The target is carboxymuconolactone decarboxylase.

Target sequence: MSLDMSTRTARAVALLKESPETLDGFLKLSQIFESTTLDPHSRETVVLTVAERNQCHLCVDMHEAKMAALGPAPDAERLAAVRLFTLRVLASAGAVSDEELAAFEAAGHTRRNALEVVLGIGAYTLSTFANRLTRAA

Starting nanobody: QVKLEESGGGLVQAGGSLRLSCAASGRDIGRFDMGWFRQTPGKERELVAAIIAIYGIIHYADSVKGRFTISRDNAKSTVYLQMNSLKPEDTAVYYCAARDVIDDEDYWGPGTQVTVSS

Backbone model:
Amino acid sequence: MSLDMSTRTARAVALLKESPETLDGFLKLSQIFESTTLDPHSRETVVLTVAERNQCHLCVDMHEAKMAALGPAPDAERLAAVRLFTLRVLASAGAVSDEELAAFEAAGHTRRNALEVVLGIGAYTLSTFANRLTRAA
Amino acid sequence: QVKLEESGGGLVQAGGSLRLSCAASGRDIGRFDMGWFRQTPGKERELVAAIIAIYGIIHYADSVKGRFTISRDNAKSTVYLQMNSLKPEDTAVYYCAARDVIDDEDYWGPGTQVTVSS
Repeated sequence: MSLDMSTRTARAVALLKESPETLDGFLKLSQIFESTTLDPHSRETVVLTVAERNQCHLCVDMHEAKMAALGPAPDAERLAAVRLFTLRVLASAGAVSDEELAAFEAAGHTRRNALEVVLGIGAYTLSTFANRLTRAA
Repeated sequence: QVKLEESGGGLVQAGGSLRLSCAASGRDIGRFDMGWFRQTPGKERELVAAIIAIYGIIHYADSVKGRFTISRDNAKSTVYLQMNSLKPEDTAVYYCAARDVIDDEDYWGPGTQVTVSS
């Protein structure tokens, strides 16, 4: 049975599968992230921000395609706030200021969403680091 | 172990629509590549649509692009195939299939007949 996927993606999965536990962990985390209360455009913005920062070109290409498939975002200011917050979490190792958290909330996100950004950072740091380590990217 | 059961097949006139469902039981489908295959007598099963566990990548056979839509609902452990603008050539037994991406085990449903009359 062949449930076809691109050659680059198939190679990345095969390399990650050297540790089946790591592949399984990523699948669980990423699918929990996709079930969060962040809207789909915000979720892809988190992933793209991580992928760009970690220089995973495969991940950028993949998630740019997913973002394009979602269509136009209804609120560009809301997505800019997600990108900025994601960068601040990464840069501070989670120690964002009260003012930064308040700005994220003022853009229409919740404290629950802030924790969901952290979840996405964790899930996609795992995959982007693994892809870079294995030279899949 | 996972058990797959299809539903939603039947008889429909050309140009009509059907929605197939594949209910999975036994475990969470999140780590499975899921897909729909179809088969006519005397021919090999062909891939119709797939949704890949990693990144949720979706593939369609060229013959169904723009007419069929695959989706999954992980909370209900169910995969769907929305079939629009059906043609007599879409007549086949449709099978739900799953591959566990960790241990590479394949699972198949018993199949559901779709018949498109002109």

All structures and binding outcomes described here are computational estimates, and none has been measured.

The first step, Ile54→Leu in the nanobody's CDR2 (numbered sequentially along each chain), is predicted to strengthen binding. Isoleucine rests against the target's Val13 and Phe26; leucine keeps both and also reaches Thr9. Branching farther from the backbone may fit this helical surface better. The substitution is carried forward.

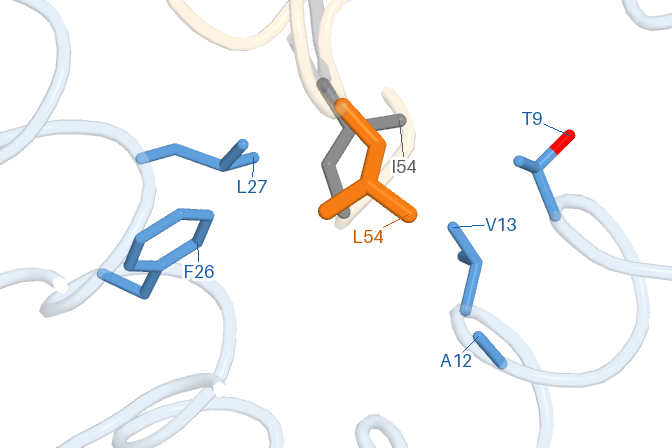
Ile54→Leu beside target Thr9, Val13 and Phe26, with the old side chain gray, the new one orange and target residues blue. The close-ups each come from a single predicted structure, whose polar contacts are dashed; the text goes by what most predictions agree on, which may be fewer bonds.

His59→Asn in CDR2 leaves predicted binding about the same. Histidine hydrogen-bonds to the target's Asp4 and the backbone of Met5, whereas asparagine only lies against Met5. Those bonds appear dispensable, but with no gain, histidine stays.

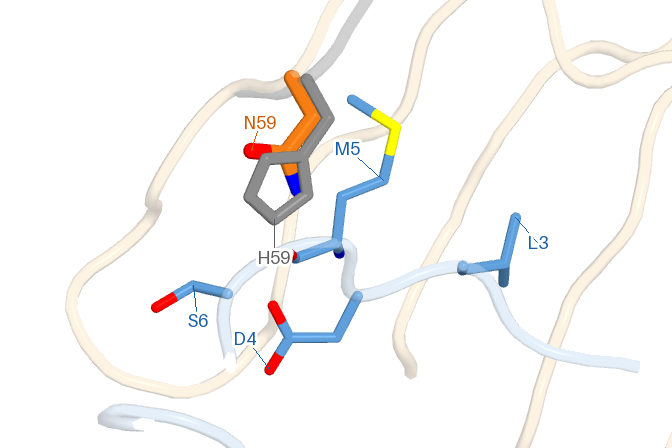
His59→Asn near target Asp4, Met5 and Ser6.

Ala50→Tyr in CDR2 is predicted to destabilize the complex greatly. Alanine touches Leu3 in the target's N-terminal tail. Tyrosine finds no lasting partner, and the binder's Asp33 and Phe37 lose their hold on the tail too, suggesting that the ring crowds it out.

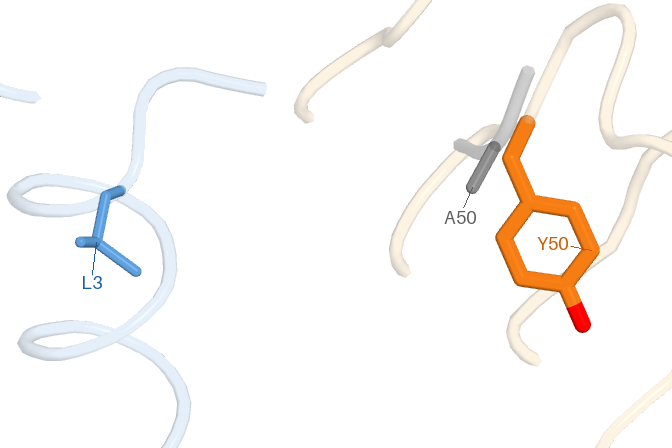
Ala50→Tyr beside target Leu3.

With Asp106→Leu in CDR3, the modelled interaction gets weaker. Aspartate lies against the target's Met1, which leucine only grazes, and the binder's Ala97 also loses Met1. A more hydrophobic side chain is not automatically a better neighbor for methionine.

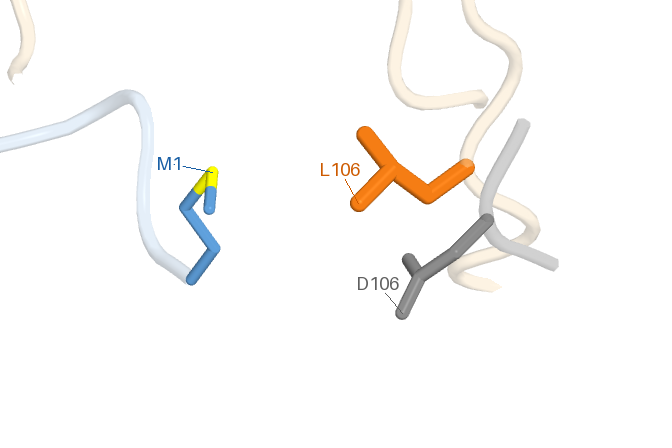
Asp106→Leu beside target Met1.

Asp106→Val ranks far lower than the best design so far. Valine makes no persistent contact with the target's Met1, the binder's Asp33 and Phe37 let go of the tail, and its Arg99 comes close to the like-charged target Lys17. Aspartate may help arrange CDR3 around the tail, and it is retained.

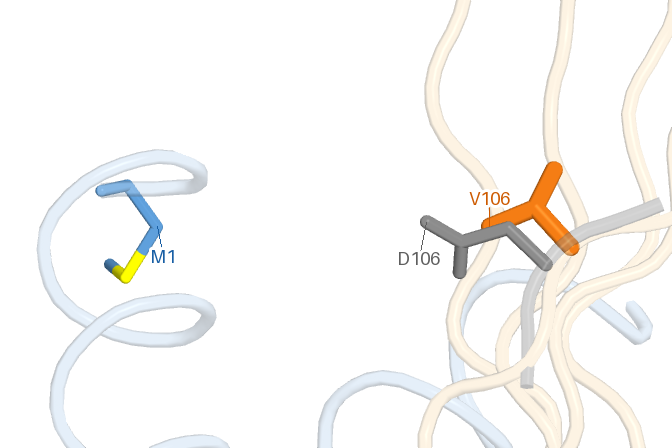
Asp106→Val beside target Met1.

Val101→Leu in CDR3 makes little difference to the ranking and is not adopted. Both residues hydrogen-bond to the target's Lys17 through their backbone, which probably explains why the larger side chain adds nothing.

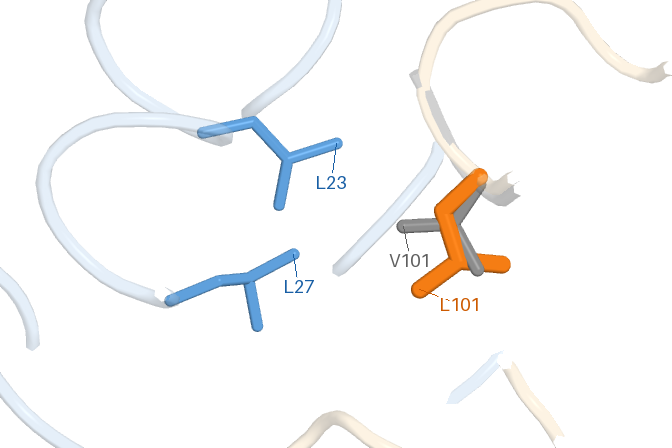
Val101→Leu near target Leu23 and Leu27.

After Tyr55→Ser in CDR2, the nanobody is much less likely to bind, by the model. Tyrosine sits among the target's Phe26, Met62, His63 and Tyr124 and hydrogen-bonds to Asn131. With serine, the binder cannot be placed reliably, plausibly because a hydroxyl without the ring cannot fill this space.

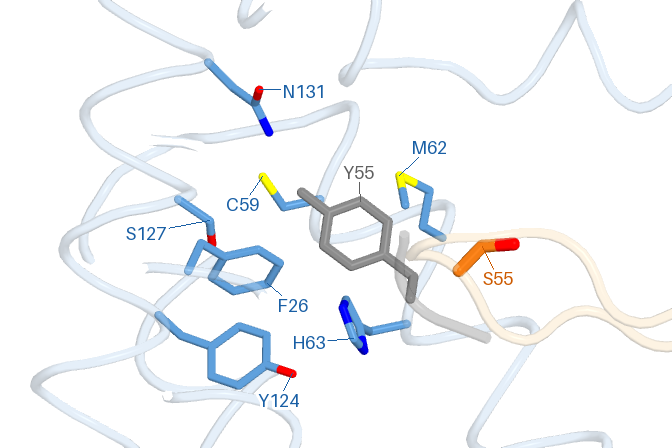
Tyr55→Ser among target Phe26, Met62, His63, Tyr124 and Asn131.

Together, His59→Tyr and Asp106→Glu are predicted to weaken binding. Tyr59 still touches the target's Met5 but lacks histidine's hydrogen bonds. Glu106 keeps the negative charge yet hardly meets target Met1, and the binder's Arg99 loses its bond to that residue's backbone. The cost cannot be assigned to either substitution alone.

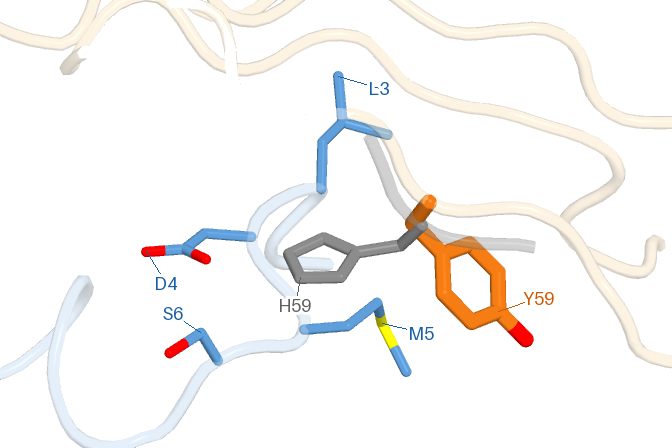
His59→Tyr near target Asp4, Met5 and Ser6.

A step combining Ala53→Leu and Tyr55→Trp in CDR2 ranks far lower. Beforehand, Ala53 touches the target's Leu27, and Tyr55 occupies the site around Phe26 and Met62; afterwards, no dependable arrangement emerges. Two larger side chains may overfill the space, though either could be responsible.

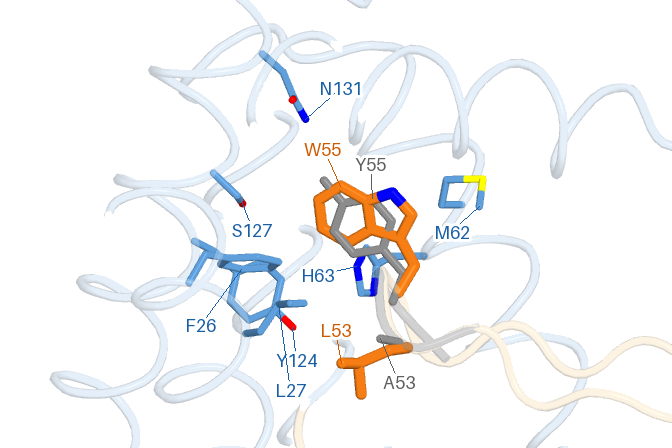
Ala53→Leu and Tyr55→Trp near target Phe26, Leu27, Met62 and Asn131.

Ile102→Thr in CDR3 is predicted to weaken binding sharply. Isoleucine lies across the target's Leu23 and Asp24, while the threonine variant's position on the target is uncertain. A shorter, more polar side chain probably covers Leu23 poorly.

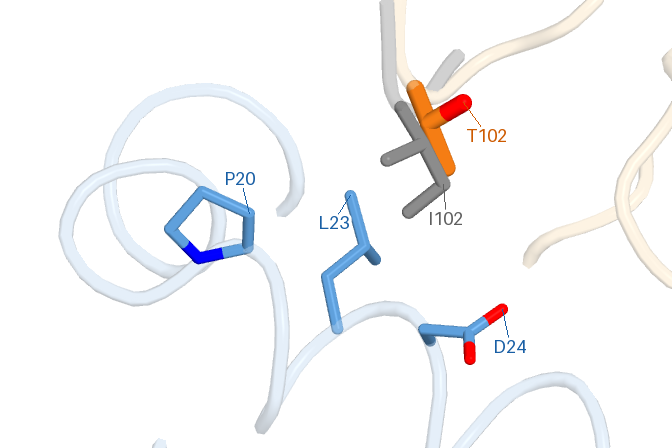
Ile102→Thr near target Pro20, Leu23 and Asp24.

With Ile102→Pro, the modelled interaction becomes much weaker. Proline preserves the contacts with target Leu23 and Asp24 and adds Leu27, so contacts do not explain the result. Its ring may constrain CDR3 unfavorably. Isoleucine stays.

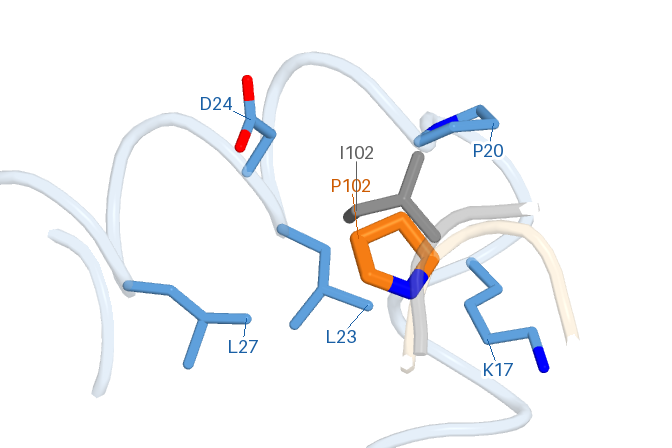
Ile102→Pro near target Leu23, Asp24 and Leu27.

Pairing Ile52→Leu in CDR2 with Asp106→Gly is predicted to destabilize the complex severely. Position 52 parts from the target's Leu3 and Asp4, position 106 parts from Met1, and the binder's Asp33 and Phe37 again lose the tail. This resembles the effect of valine at 106, but the two substitutions are not tested separately.

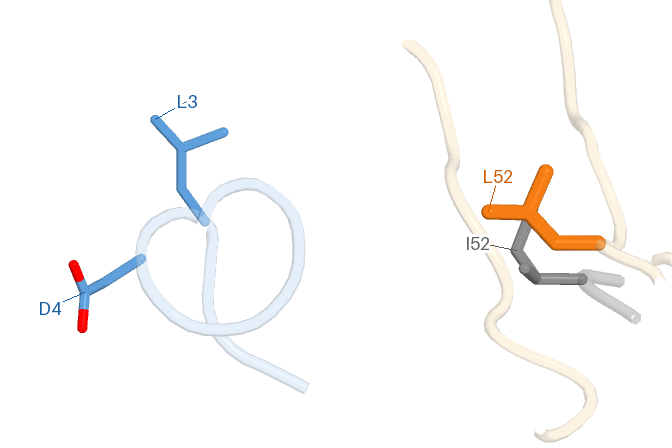
Ile52→Leu beside target Leu3 and Asp4.

Gly35→Ser in CDR1 ranks lower. Glycine only brushes the target's Leu3, and serine has no stable target contact, but nearby the binder's Phe37 loses Met1 and Leu3 and its Leu47 loses Met5. Glycine's value may lie in the room it leaves for the tail.

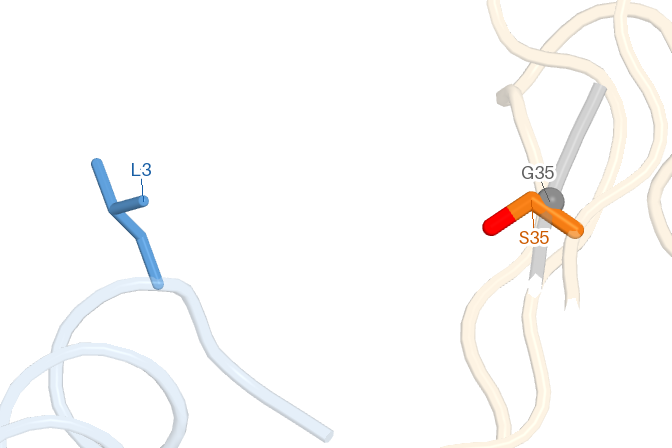
Gly35→Ser beside target Leu3.

Leu54→Tyr has no clear effect on predicted binding. The ring keeps leucine's partners, adds the target's Ala12 and Met62, and hydrogen-bonds to Asn131. The binder's Tyr55, however, loses its own bond to Asn131, so gains and losses may cancel. The best design so far still carries only Ile54→Leu.

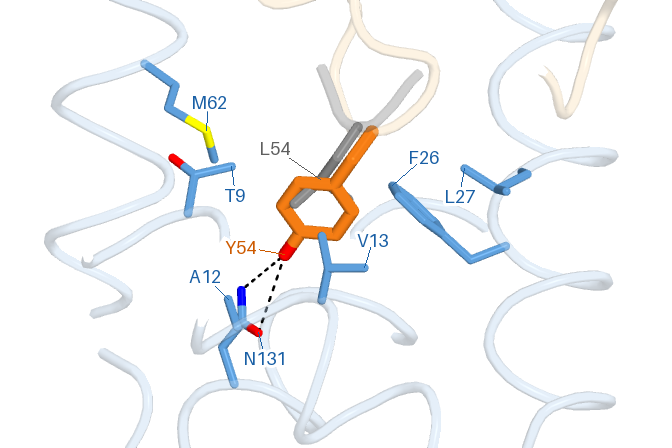
Leu54→Tyr among target Ala12, Val13, Phe26, Met62 and Asn131.

Gly30→Tyr in CDR1, made together with Ile52→Ser, is predicted to stabilize the complex. Where glycine scarcely reaches the target's Gln31, tyrosine stretches along Asp24, Leu27, Lys28 and Gln31 and hydrogen-bonds to Asp24. Ser52 touches target Met5 in place of Leu3 and Asp4. An aromatic ring with a polar tip seems well suited to the partly polar helix face beside position 30, although neither substitution can be credited alone. Both are kept.

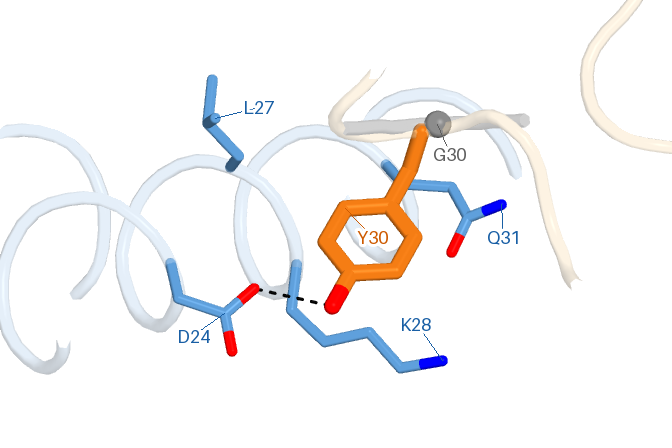
Gly30→Tyr beside target Asp24, Leu27, Lys28 and Gln31.

With Tyr30→Arg and Leu54→Gln, the model finds binding far less likely. The pair removes the ring lying along the target's Asp24 to Gln31 and puts a polar amide where leucine meets Val13, Phe26 and Leu27. No trustworthy structure of the complex results. Lost hydrophobic contact at either site is a possible cause, and Tyr30 and Leu54 remain.

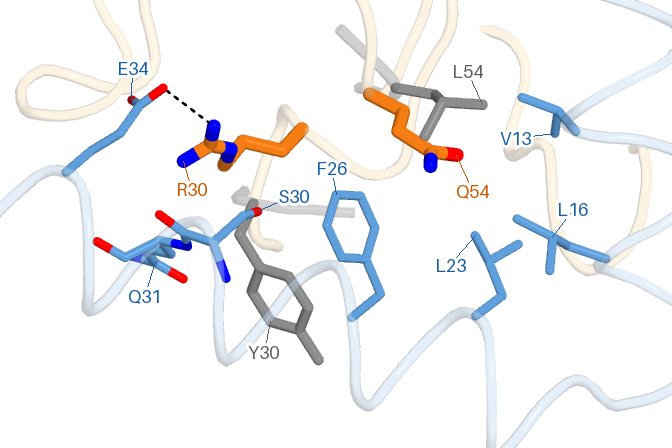
Tyr30→Arg and Leu54→Gln near target Val13, Phe26, Gln31 and Glu34.

Arg99→His in CDR3 ranks about level with the best design so far. Arginine rests on the target's Met1 and hydrogen-bonds to its backbone, while histidine only skims Met1 and Leu3. The bond seems to contribute little, though arginine is retained.

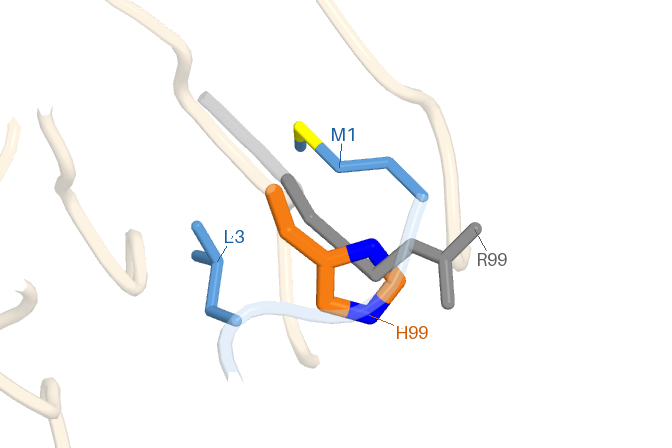
Arg99→His beside target Met1 and Leu3.

With Ile57→Thr in CDR2, the modelled interaction gets stronger. Isoleucine leans on the target's Thr9 and Met62; threonine instead hydrogen-bonds to Thr9. Nearby, the binder's Leu54 loses Thr9, and its Tyr55 trades target His63 for Leu58. A small hydroxyl-bearing side chain may be a better match for Thr9, and the substitution is kept.

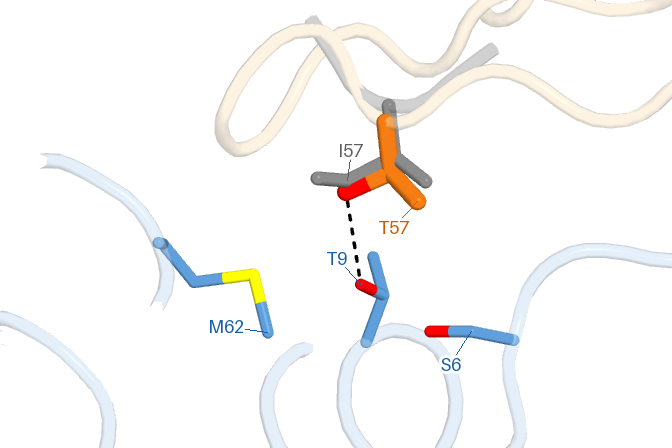
Ile57→Thr near target Ser6, Thr9 and Met62.

The best design overall carries Gly30→Tyr, Ile52→Ser, Ile54→Leu and Ile57→Thr. It ranks far higher than the starting nanobody, and its interface is predicted with confidence.

Final nanobody: QVKLEESGGGLVQAGGSLRLSCAASGRDIYRFDMGWFRQTPGKERELVAAISALYGTIHYADSVKGRFTISRDNAKSTVYLQMNSLKPEDTAVYYCAARDVIDDEDYWGPGTQVTVSS

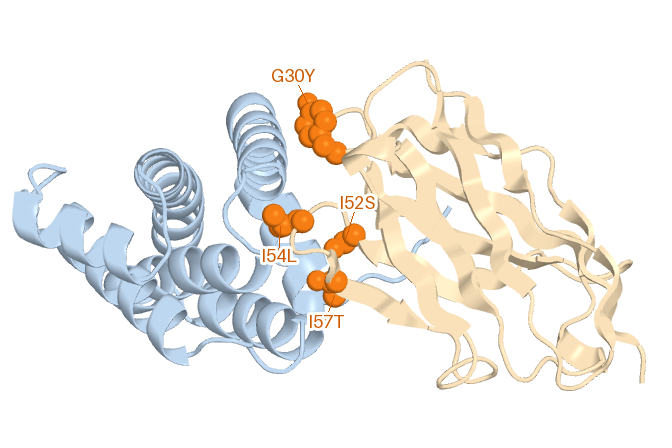
The final complex, with the target pale blue, the binder pale orange and the side chains that differ from the start as orange spheres.

The predictions favor a binder that covers the target's helices while cradling its N-terminal tail. In CDR2, they favor leucine at 54 against target Val13 and Phe26, with tyrosine about as good; tyrosine at 55 by Met62 and Asn131; and threonine at 57 as a hydrogen-bond partner for Thr9. Along the target helix from Leu23 to Gln31, they favor isoleucine at binder position 102 and tyrosine at 30, the latter judged only alongside Ser52. The binder's Arg31 and Asp104 form salt bridges with target Asp24 and Lys17, respectively, though their importance is untested.

For the tail, the predictions favor small binder residues at 35 and 50 and aspartate at 106, which appear to let target Met1 and Leu3 settle against framework Phe37. They disfavor added bulk at 35 or 50, leucine or valine at 106, serine at 55, and threonine or proline at 102. Extra contacts alone are no assurance of stronger predicted binding.